# Redesigning a minibinder for 3-oxoacyl-ACP reductase

The target is 3-oxoacyl-ACP reductase from Actinomycetes.

Target sequence: MTRIALVSGGGTGIGRAVAHALADAGHRVVLLGRRAQVLEEAARAINRAVGPDAVVWHAADLREPEEAERAVATVAAAAGPEDTITTVVNNAGGTTRIRGSALADVAAAWLDEWRRNVLSCVLLTTAALPHLTRSPGARIITVSSVAALRGGGPYGAAKSALHAWTYTLAKELGGLGTANVVAPGYVEGTEFFGDRMTGERRRTLLDATLVGRAARPEGVAGAVRWLASAEAGDVTGQIIQINGGAVLGRG

Starting binder: SALEQAYVMKDAPMNFGERVQYIGGLNTQLAEAKKKAKANDGKDKAEYDAEAKMLEKILAILTS

Structure prediction before any mutation:
């Protein structure tokens, strides 16, 4: 039986590193996201390192219910009789580009942030649930942010909503699988900051860490790979912070 | 025929990625046919409904 993992936002950054780590672990990975060319390039790059057909892709806007439904249906239909969707990594997201101080602008920005970061996760996971629950060993892993823990405007609020949602998922899965969050801090080598990362901003972010360095996408991916493994079957309903000590946990 | 081609493609030596792309394309065509049927009436709606029904049959063969 081949385990199929769906990775949203899988073309770049953390999502791409997660896809690589899961492929190395023997999953067949499907990258999901809006930008077909980015997904295709990522799949080709990973397959050169891991082996042919380890990572494939399907372009979809996961903010749209019909597209999320079609993406899951497509993957399930393409799967062989011995292949099962067992893993969903919710990594798609980002900050809204909508700006302005009029209440209409504020409302639009908050709704866009929610669609990008919350709705996309809920729709993909809900569409996948019938497949995830057909056999034991389901894994739902959602990438939030340190902003969920210490504030970050509508982005932080949306990412915090994913934490509460994960508690619900963990209860609903019960013995069928686990649902967890990975909450990264500052991670280098991602599109999140684009070209807006200044030397001063980078130094401020690093000074907030106890370990004195930014995380790399591969470090976050390592935690996701572990959470997806059989060995992590007793870990459910948890928020795993990966921020170098920028935010301390209380246990 | 389109149905005969679907039976050929069901057994074709496609890898997983090729099947995802092929089936994904058919699902997109089906979604578009349904949207066009909803936006039209008369003969145009009937043609889009027939296209959607054919695509549904093709997908059923590929996934059986």
């Amino acid at each position: 039986m081949t385990r199929i993992a769906l990775v949203s936002g899988g073309g770049t950054g953390i999502g791409r590193a997660v896809a690589h780590a899961l492929a190395d672990a023997g999953h067949r990975v499907v990258l999901l996201g809006r930008r077909a060319q980015v997904l295709e390039e990522a799949a080709r790059a990973i397959n050169r390192a891991v082996g042919p057909d380890a990572v494939v892709w399907h372009a979809a806007d996961l903010r749209e219910p019909e597209e999320a439904e079609r993406a899951v249906a497509t993957v399930a239909a393409a799967a062989g009789p011995e292949d099962t969707i067992t893993t969903v990594v919710n990594n798609a997201g980002g900050t809204t580009r909508i700006r302005g101080s009029a209440l209409a602008d504020v409302a639009a920005a908050w709704l866009d942030e929610w669609r990008r970061n919350v709705l996309s996760c809920v729709l993909l996971t809900t569409a996948a649930l019938p497949h995830l629950t057909r056999s034991p060993g389901a894994r739902i892993i959602t990438v939030s942010s340190v902003a969920a823990l210490r504030g970050g405007g509508p982005y932080g609020a949306a990412k915090s909503a994913l934490h509460a949602w994960t508690y619900t998922l963990a209860k609903e899965l019960g013995g069928l699988g686990t649902a967890n969050v990975v909450a990264p801090g500052y991670v280098e080598g991602t599109e999140f900051f684009g070209d807006r990362m200044t030397g001063e901003r980078r130094r401020t972010l690093l000074d907030a860490t106890l370990v004195g360095r930014a995380a790399r996408p591969e470090g976050v991916a390592g935690a996701v790979r572990w959470l997806a493994s059989a060995e992590a079957g007793d870990v459910t309903g948890q928020i795993i912070q990966i921020n170098g000590g920028a935010v301390l946990g209380r246990g | 025929s389109a149905l005969e081609q679907a039976y050929v493609m069901k057994d074709a030596p496609m890898n997983f990625g090729e099947r995802v792309q092929y089936i994904g394309g058919l699902n997109t065509q089906l979604a578009e046919a349904k949207k066009k049927a909803k936006a039209n009436d008369g003969k145009d709606k009937a043609e889009y409904d027939a296209e959607a029904k054919m695509l549904e049959k093709i997908l059923a063969i590929l996934t059986s």

All structures and effects on binding here are computational predictions, and none has been measured in an experiment.

## Round 1: Q21M/A31T/T63R

The changes Q21M/A31T/T63R are expected to hurt binding badly compared with the starting design. Binder Q21, on the second helix, hydrogen bonds to the backbone of target W57. Methionine still rests against W57 but lacks the amide that made the bond, a plausible cost. Binder T31 gains a hydrogen bond to target R70, and binder R63, on the third helix, keeps the contact with target A77. The starting design remains the running best.

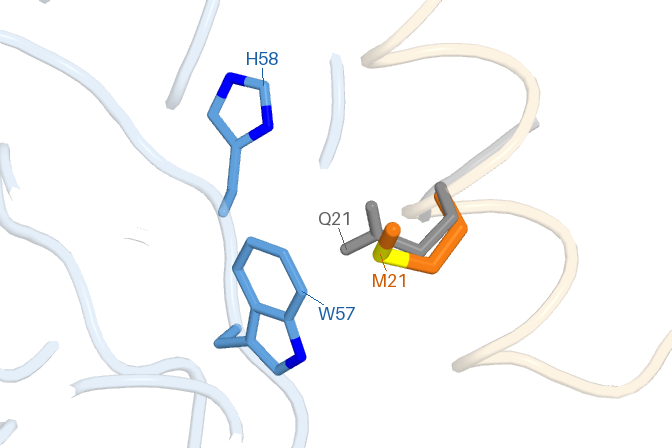
Q21M beside target W57 and H58, with the old side chain in gray, the new one in orange and target residues in blue. Dashes in these pictures mark polar contacts in a single prediction; the text goes by what most predictions agree on, which may be fewer bonds.

## Round 2: N15S/V20L/N27E

Together, N15S/V20L/N27E are expected to hurt a great deal. Binder L20 reaches beyond target A78 to V56, T74 and V75, but the binder's shorter loop residue S15 nearly lets go of target D53. Binder E27 leans on target R70 and gives up asparagine's hydrogen bond to T74, while binder R19 loses its bond to the target's A78 backbone. The lost polar contacts may outweigh the extra packing.

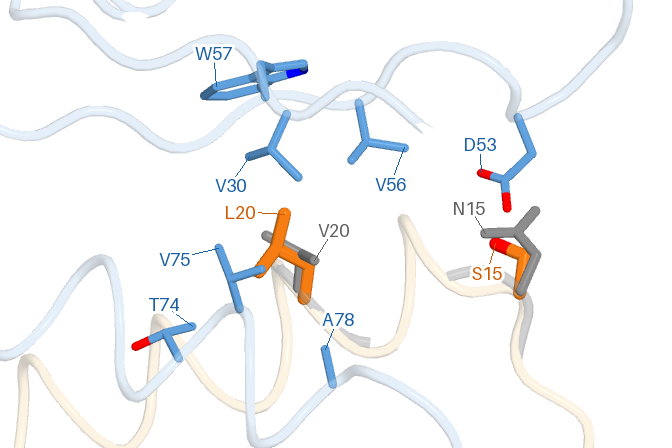
V20L and N15S, shown with target D53, V56, T74, V75 and A78.

## Round 3: R19L/I23T

R19L/I23T is also expected to hurt severely. Leucine at binder position 19 cannot make arginine's hydrogen bond to the backbone of target A78. Binder I23 covered target T74, A77 and A78, whereas the smaller, more polar threonine reaches only T74. The binder shifts on the surface, and its N27 loses the bond to target T74, suggesting that the original pair helps seat the helix.

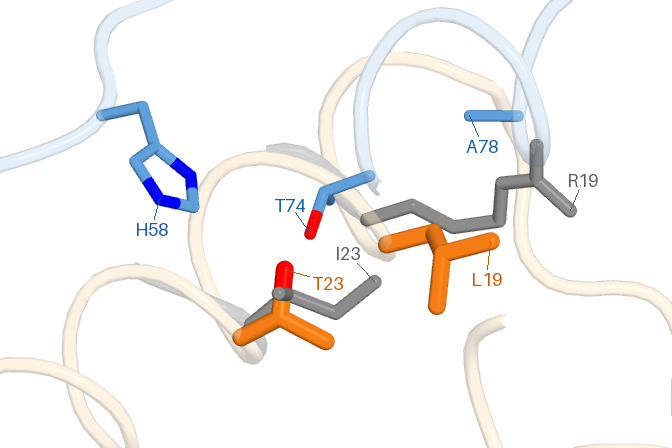
I23T and R19L near target H58, T74 and A78, with the old binder laid onto the new pose.

## Round 4: G17E/R19K

The pair G17E/R19K is expected to hurt. The backbone of binder G17 hydrogen bonded to target D53, and glutamate trades that for contact with the nonpolar target V56, a poor partner for a charged side chain. Binder K19 stays against target A78 without arginine's hydrogen bond. Either loss could contribute.

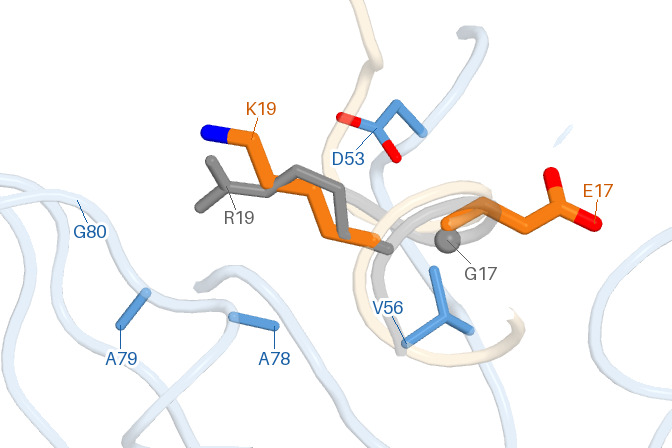
R19K and G17E alongside target D53, V56 and A78.

## Round 5: Q21S/G24A

Q21S/G24A is expected to hurt binding heavily. Binder position 24 only grazes target H58 and T74, whether it holds glycine or alanine. The clearer difference is at binder position 21, where serine seems too short to reach target W57 and loses both the packing and the backbone hydrogen bond. The starting design is still the running best.

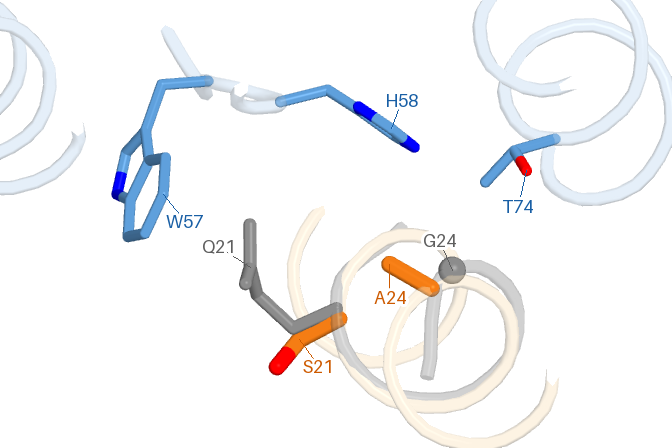
G24A and Q21S opposite target W57, H58 and T74.

## Round 6: E18Q/R19K/I23M

E18Q/R19K/I23M is expected to help, and all three changes enter the running best. Binder M23 covers the same target residues as isoleucine did: T74, A77 and A78. Binder K19 again forgoes the backbone bond, and position 18 makes no lasting contact before or after.

The gains appear nearby. Binder F16 adds target V75, and binder N27 adds a hydrogen bond to target H58. Meanwhile binder V20 moves from target A78 to V56, and contacts at the edges loosen. Flexible methionine may let the helix settle differently, though no change can be credited alone.

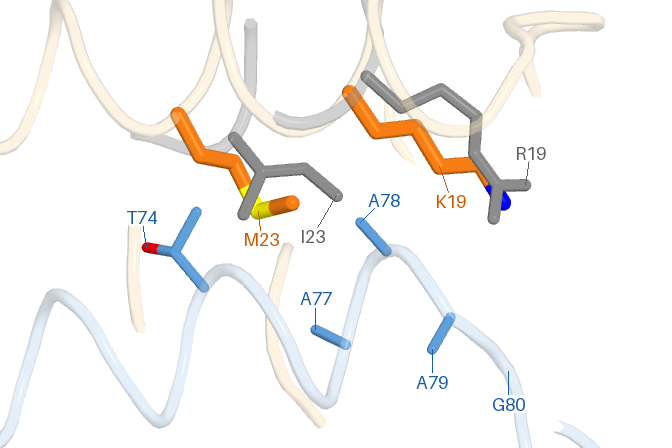
I23M and R19K against target T74, A77 and A78.

## Round 7: N15Y/F16W/K19M

Against the new running best, N15Y/F16W/K19M is expected to hurt sharply. Binder F16 sits in a largely hydrophobic pocket formed by target I4, R28, V30, V56, V75, A78 and A79. Tryptophan keeps only R28, V30 and V56, perhaps because its larger ring cannot fit as deeply. Binder Y15 and M19 make much the same contacts as their predecessors, while M23 slips off target A78.

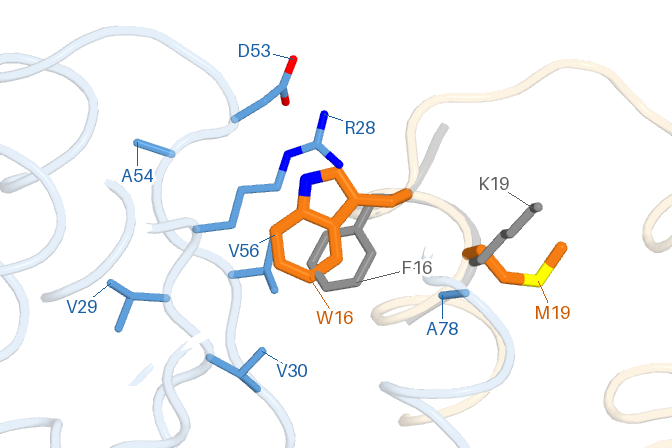
F16W and K19M among target R28, V30, V56 and A78.

## Round 8: F16E/V20L

F16E/V20L is expected to hurt greatly. The binder can no longer be placed reliably on the target, so there are no new contacts to interpret. A likely cause is that glutamate offers a charge to the greasy pocket that held binder F16. Leucine may also matter, since it replaces a valine that lay against target V56.

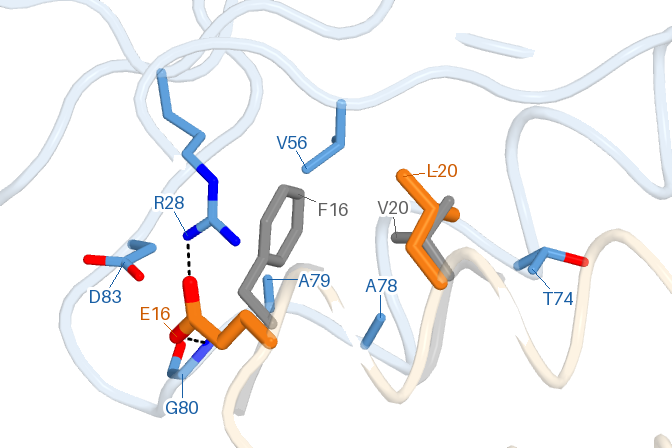
F16E and V20L, drawn with target R28, V56, T74, A78 and A79.

## Round 9: A31S/A60K

The changes A31S/A60K are expected to help, and both are carried forward. Binder A31 simply touched target E67. Serine adds a hydroxyl that can both donate and accept hydrogen bonds, and it links to target E67 and R70. Binder position 60, on the third helix, makes no lasting contact with the target either way. Serine is therefore the likelier source of the gain, although it is not tried alone here.

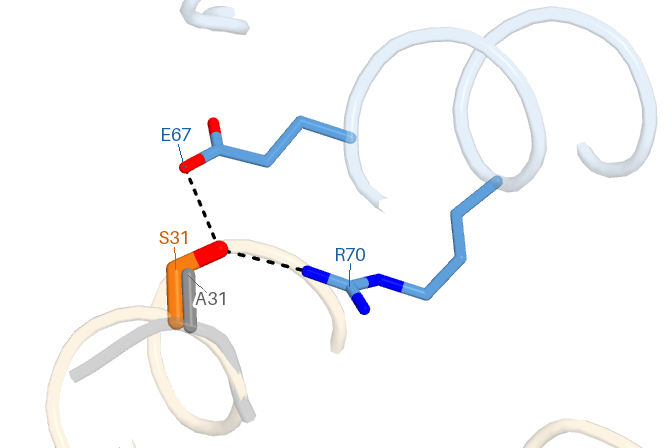
A31S next to target E67 and R70.

## Round 10: F16S/M23S

Introducing F16S/M23S is expected to hurt badly, and the binder's position becomes uncertain. Binder F16 filled the pocket between the target's strands and helix, while M23 covered target T74, A77 and A78. Two small polar serines probably leave too little hydrophobic surface to bury there.

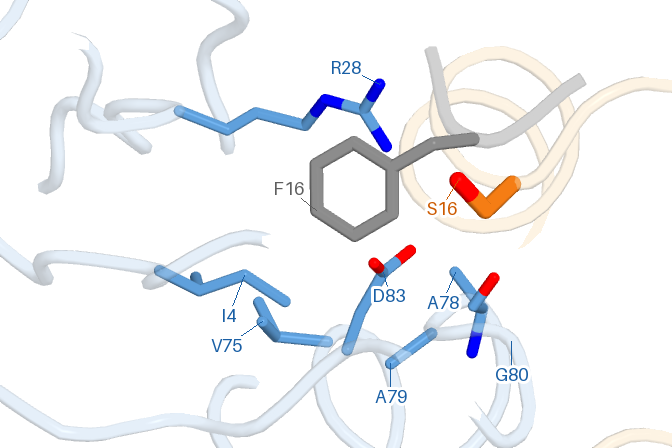
F16S near target I4, R28, V75, A78 and A79, with the variant laid onto the earlier design's pose.

## Round 11: F16M/M23A

F16M/M23A is likewise expected to hurt by a wide margin. Methionine at binder position 16 reaches only target I4, R28 and A78, and alanine at 23 merely brushes target H58 and T74. Binder N27 also loses its hold on H58, and new contacts from binder V20 and Q21 do not compensate. Both replacements are nonpolar, so size and shape appear to matter too.

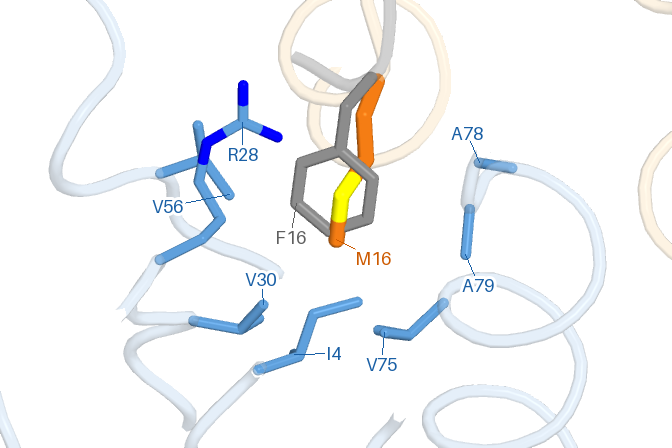
F16M surrounded by target I4, R28, V30, V56, V75, A78 and A79.

## Round 12: K19S/L59K/L62A

The trio K19S/L59K/L62A is expected to hurt severely, leaving no trustworthy placement for the binder. Binder K19 had rested on target A78, while binder L59 and L62 only skimmed target R70 and A77. Such modest contacts do not readily explain the result. The two leucines may support the binder's own fold from its third helix.

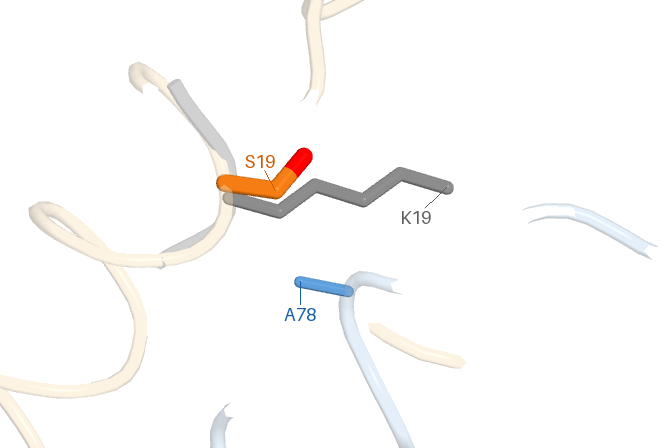
K19S beside target A78.

## Round 13: K19Y/M23I

K19Y/M23I is expected to make little difference, so the running best stands. Binder Y19 spreads over target T74, A77 and A78, while binder I23 keeps only T74. The tyrosine seems to take over the patch that methionine covered. Elsewhere, binder K35 gains a salt bridge to target E67, and binder T63 leaves target A73 and A77.

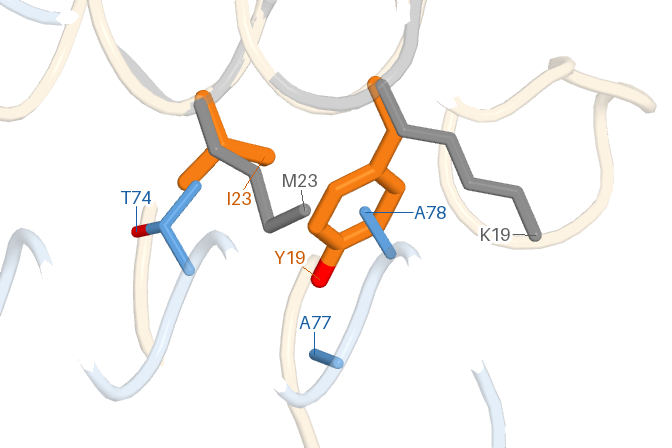
K19Y and M23I over target T74, A77 and A78.

## Round 14: N27V/K34E

Making N27V/K34E is expected to hurt. Valine retains binder N27's contact with target H58 and R70 but cannot form its hydrogen bonds to H58 and T74. Binder K34 paired with target E66 while sitting near the positive R70, and glutamate reverses this, attracting R70 and repelling E66. Since the charge swap trades one compromise for another, the lost hydrogen bonds are the likelier cost. New polar contacts elsewhere do not make up the difference.

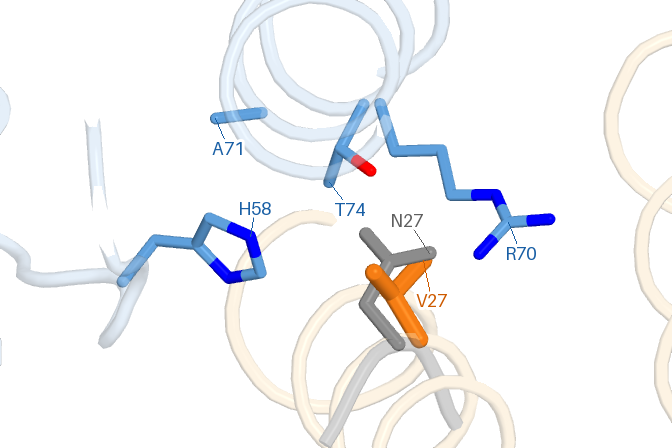
N27V with target H58, R70, A71 and T74.

## Round 15: D11M/Q21H

D11M/Q21H is expected to help, and both changes join the running best. By this stage binder Q21 no longer holds the target consistently. Histidine lies against target W57 and hydrogen bonds to it, including to its backbone. A flat ring with polar nitrogens seems well suited to that double job. Binder position 11, on the first helix, has no lasting contact before or after, though an indirect contribution cannot be excluded.

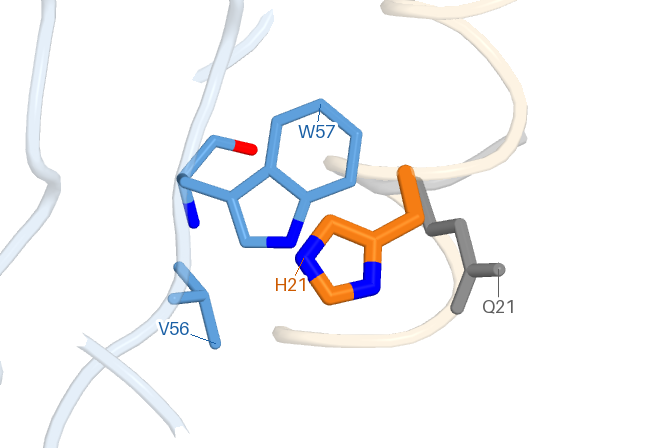
Q21H facing target V56 and W57.

## The final design

The best design overall comes from round 15 and carries D11M/E18Q/R19K/Q21H/I23M/A31S/A60K. It is predicted to bind far better than the start, with a confidently modeled interface.

Final binder: SALEQAYVMKMAPMNFGQKVHYMGGLNTQLSEAKKKAKANDGKDKAEYDAEAKMLEKILKILTS

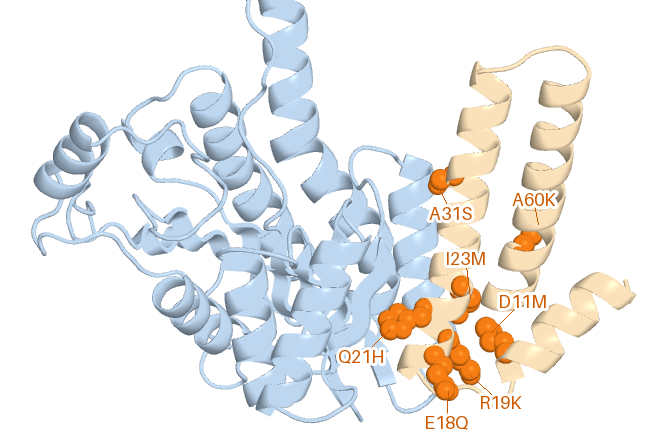
The whole final complex, with the target in pale blue, the binder in pale orange and side chains that differ from the start as orange spheres.

## What this target wants from a binder

The predictions favor a binder whose second helix is hydrophobic at one end of the interface and polar at the other. Phenylalanine at binder position 16 fills the pocket around target I4, V30, V56 and V75. Every variant replacing it fares much worse, though each carries other changes too. The neighboring target patch of T74, A77 and A78 favors cover from a sizable, mostly nonpolar side chain, either binder M23 or Y19 paired with I23. Binder V20 adds contact with target V56.

Farther along, the favored residues make hydrogen bonds: binder H21 with target W57, binder N27 with target H58, R70 and T74, and binder S31 with target E67 and R70. Binder K34 adds a salt bridge to target E66.

The predictions argue against charged, smaller or bulkier replacements for binder F16, against small residues at 23, and against side chains at 21 or 27 that give up their hydrogen bonds. They also suggest care with binder L59 and L62, which may matter despite hardly meeting the target.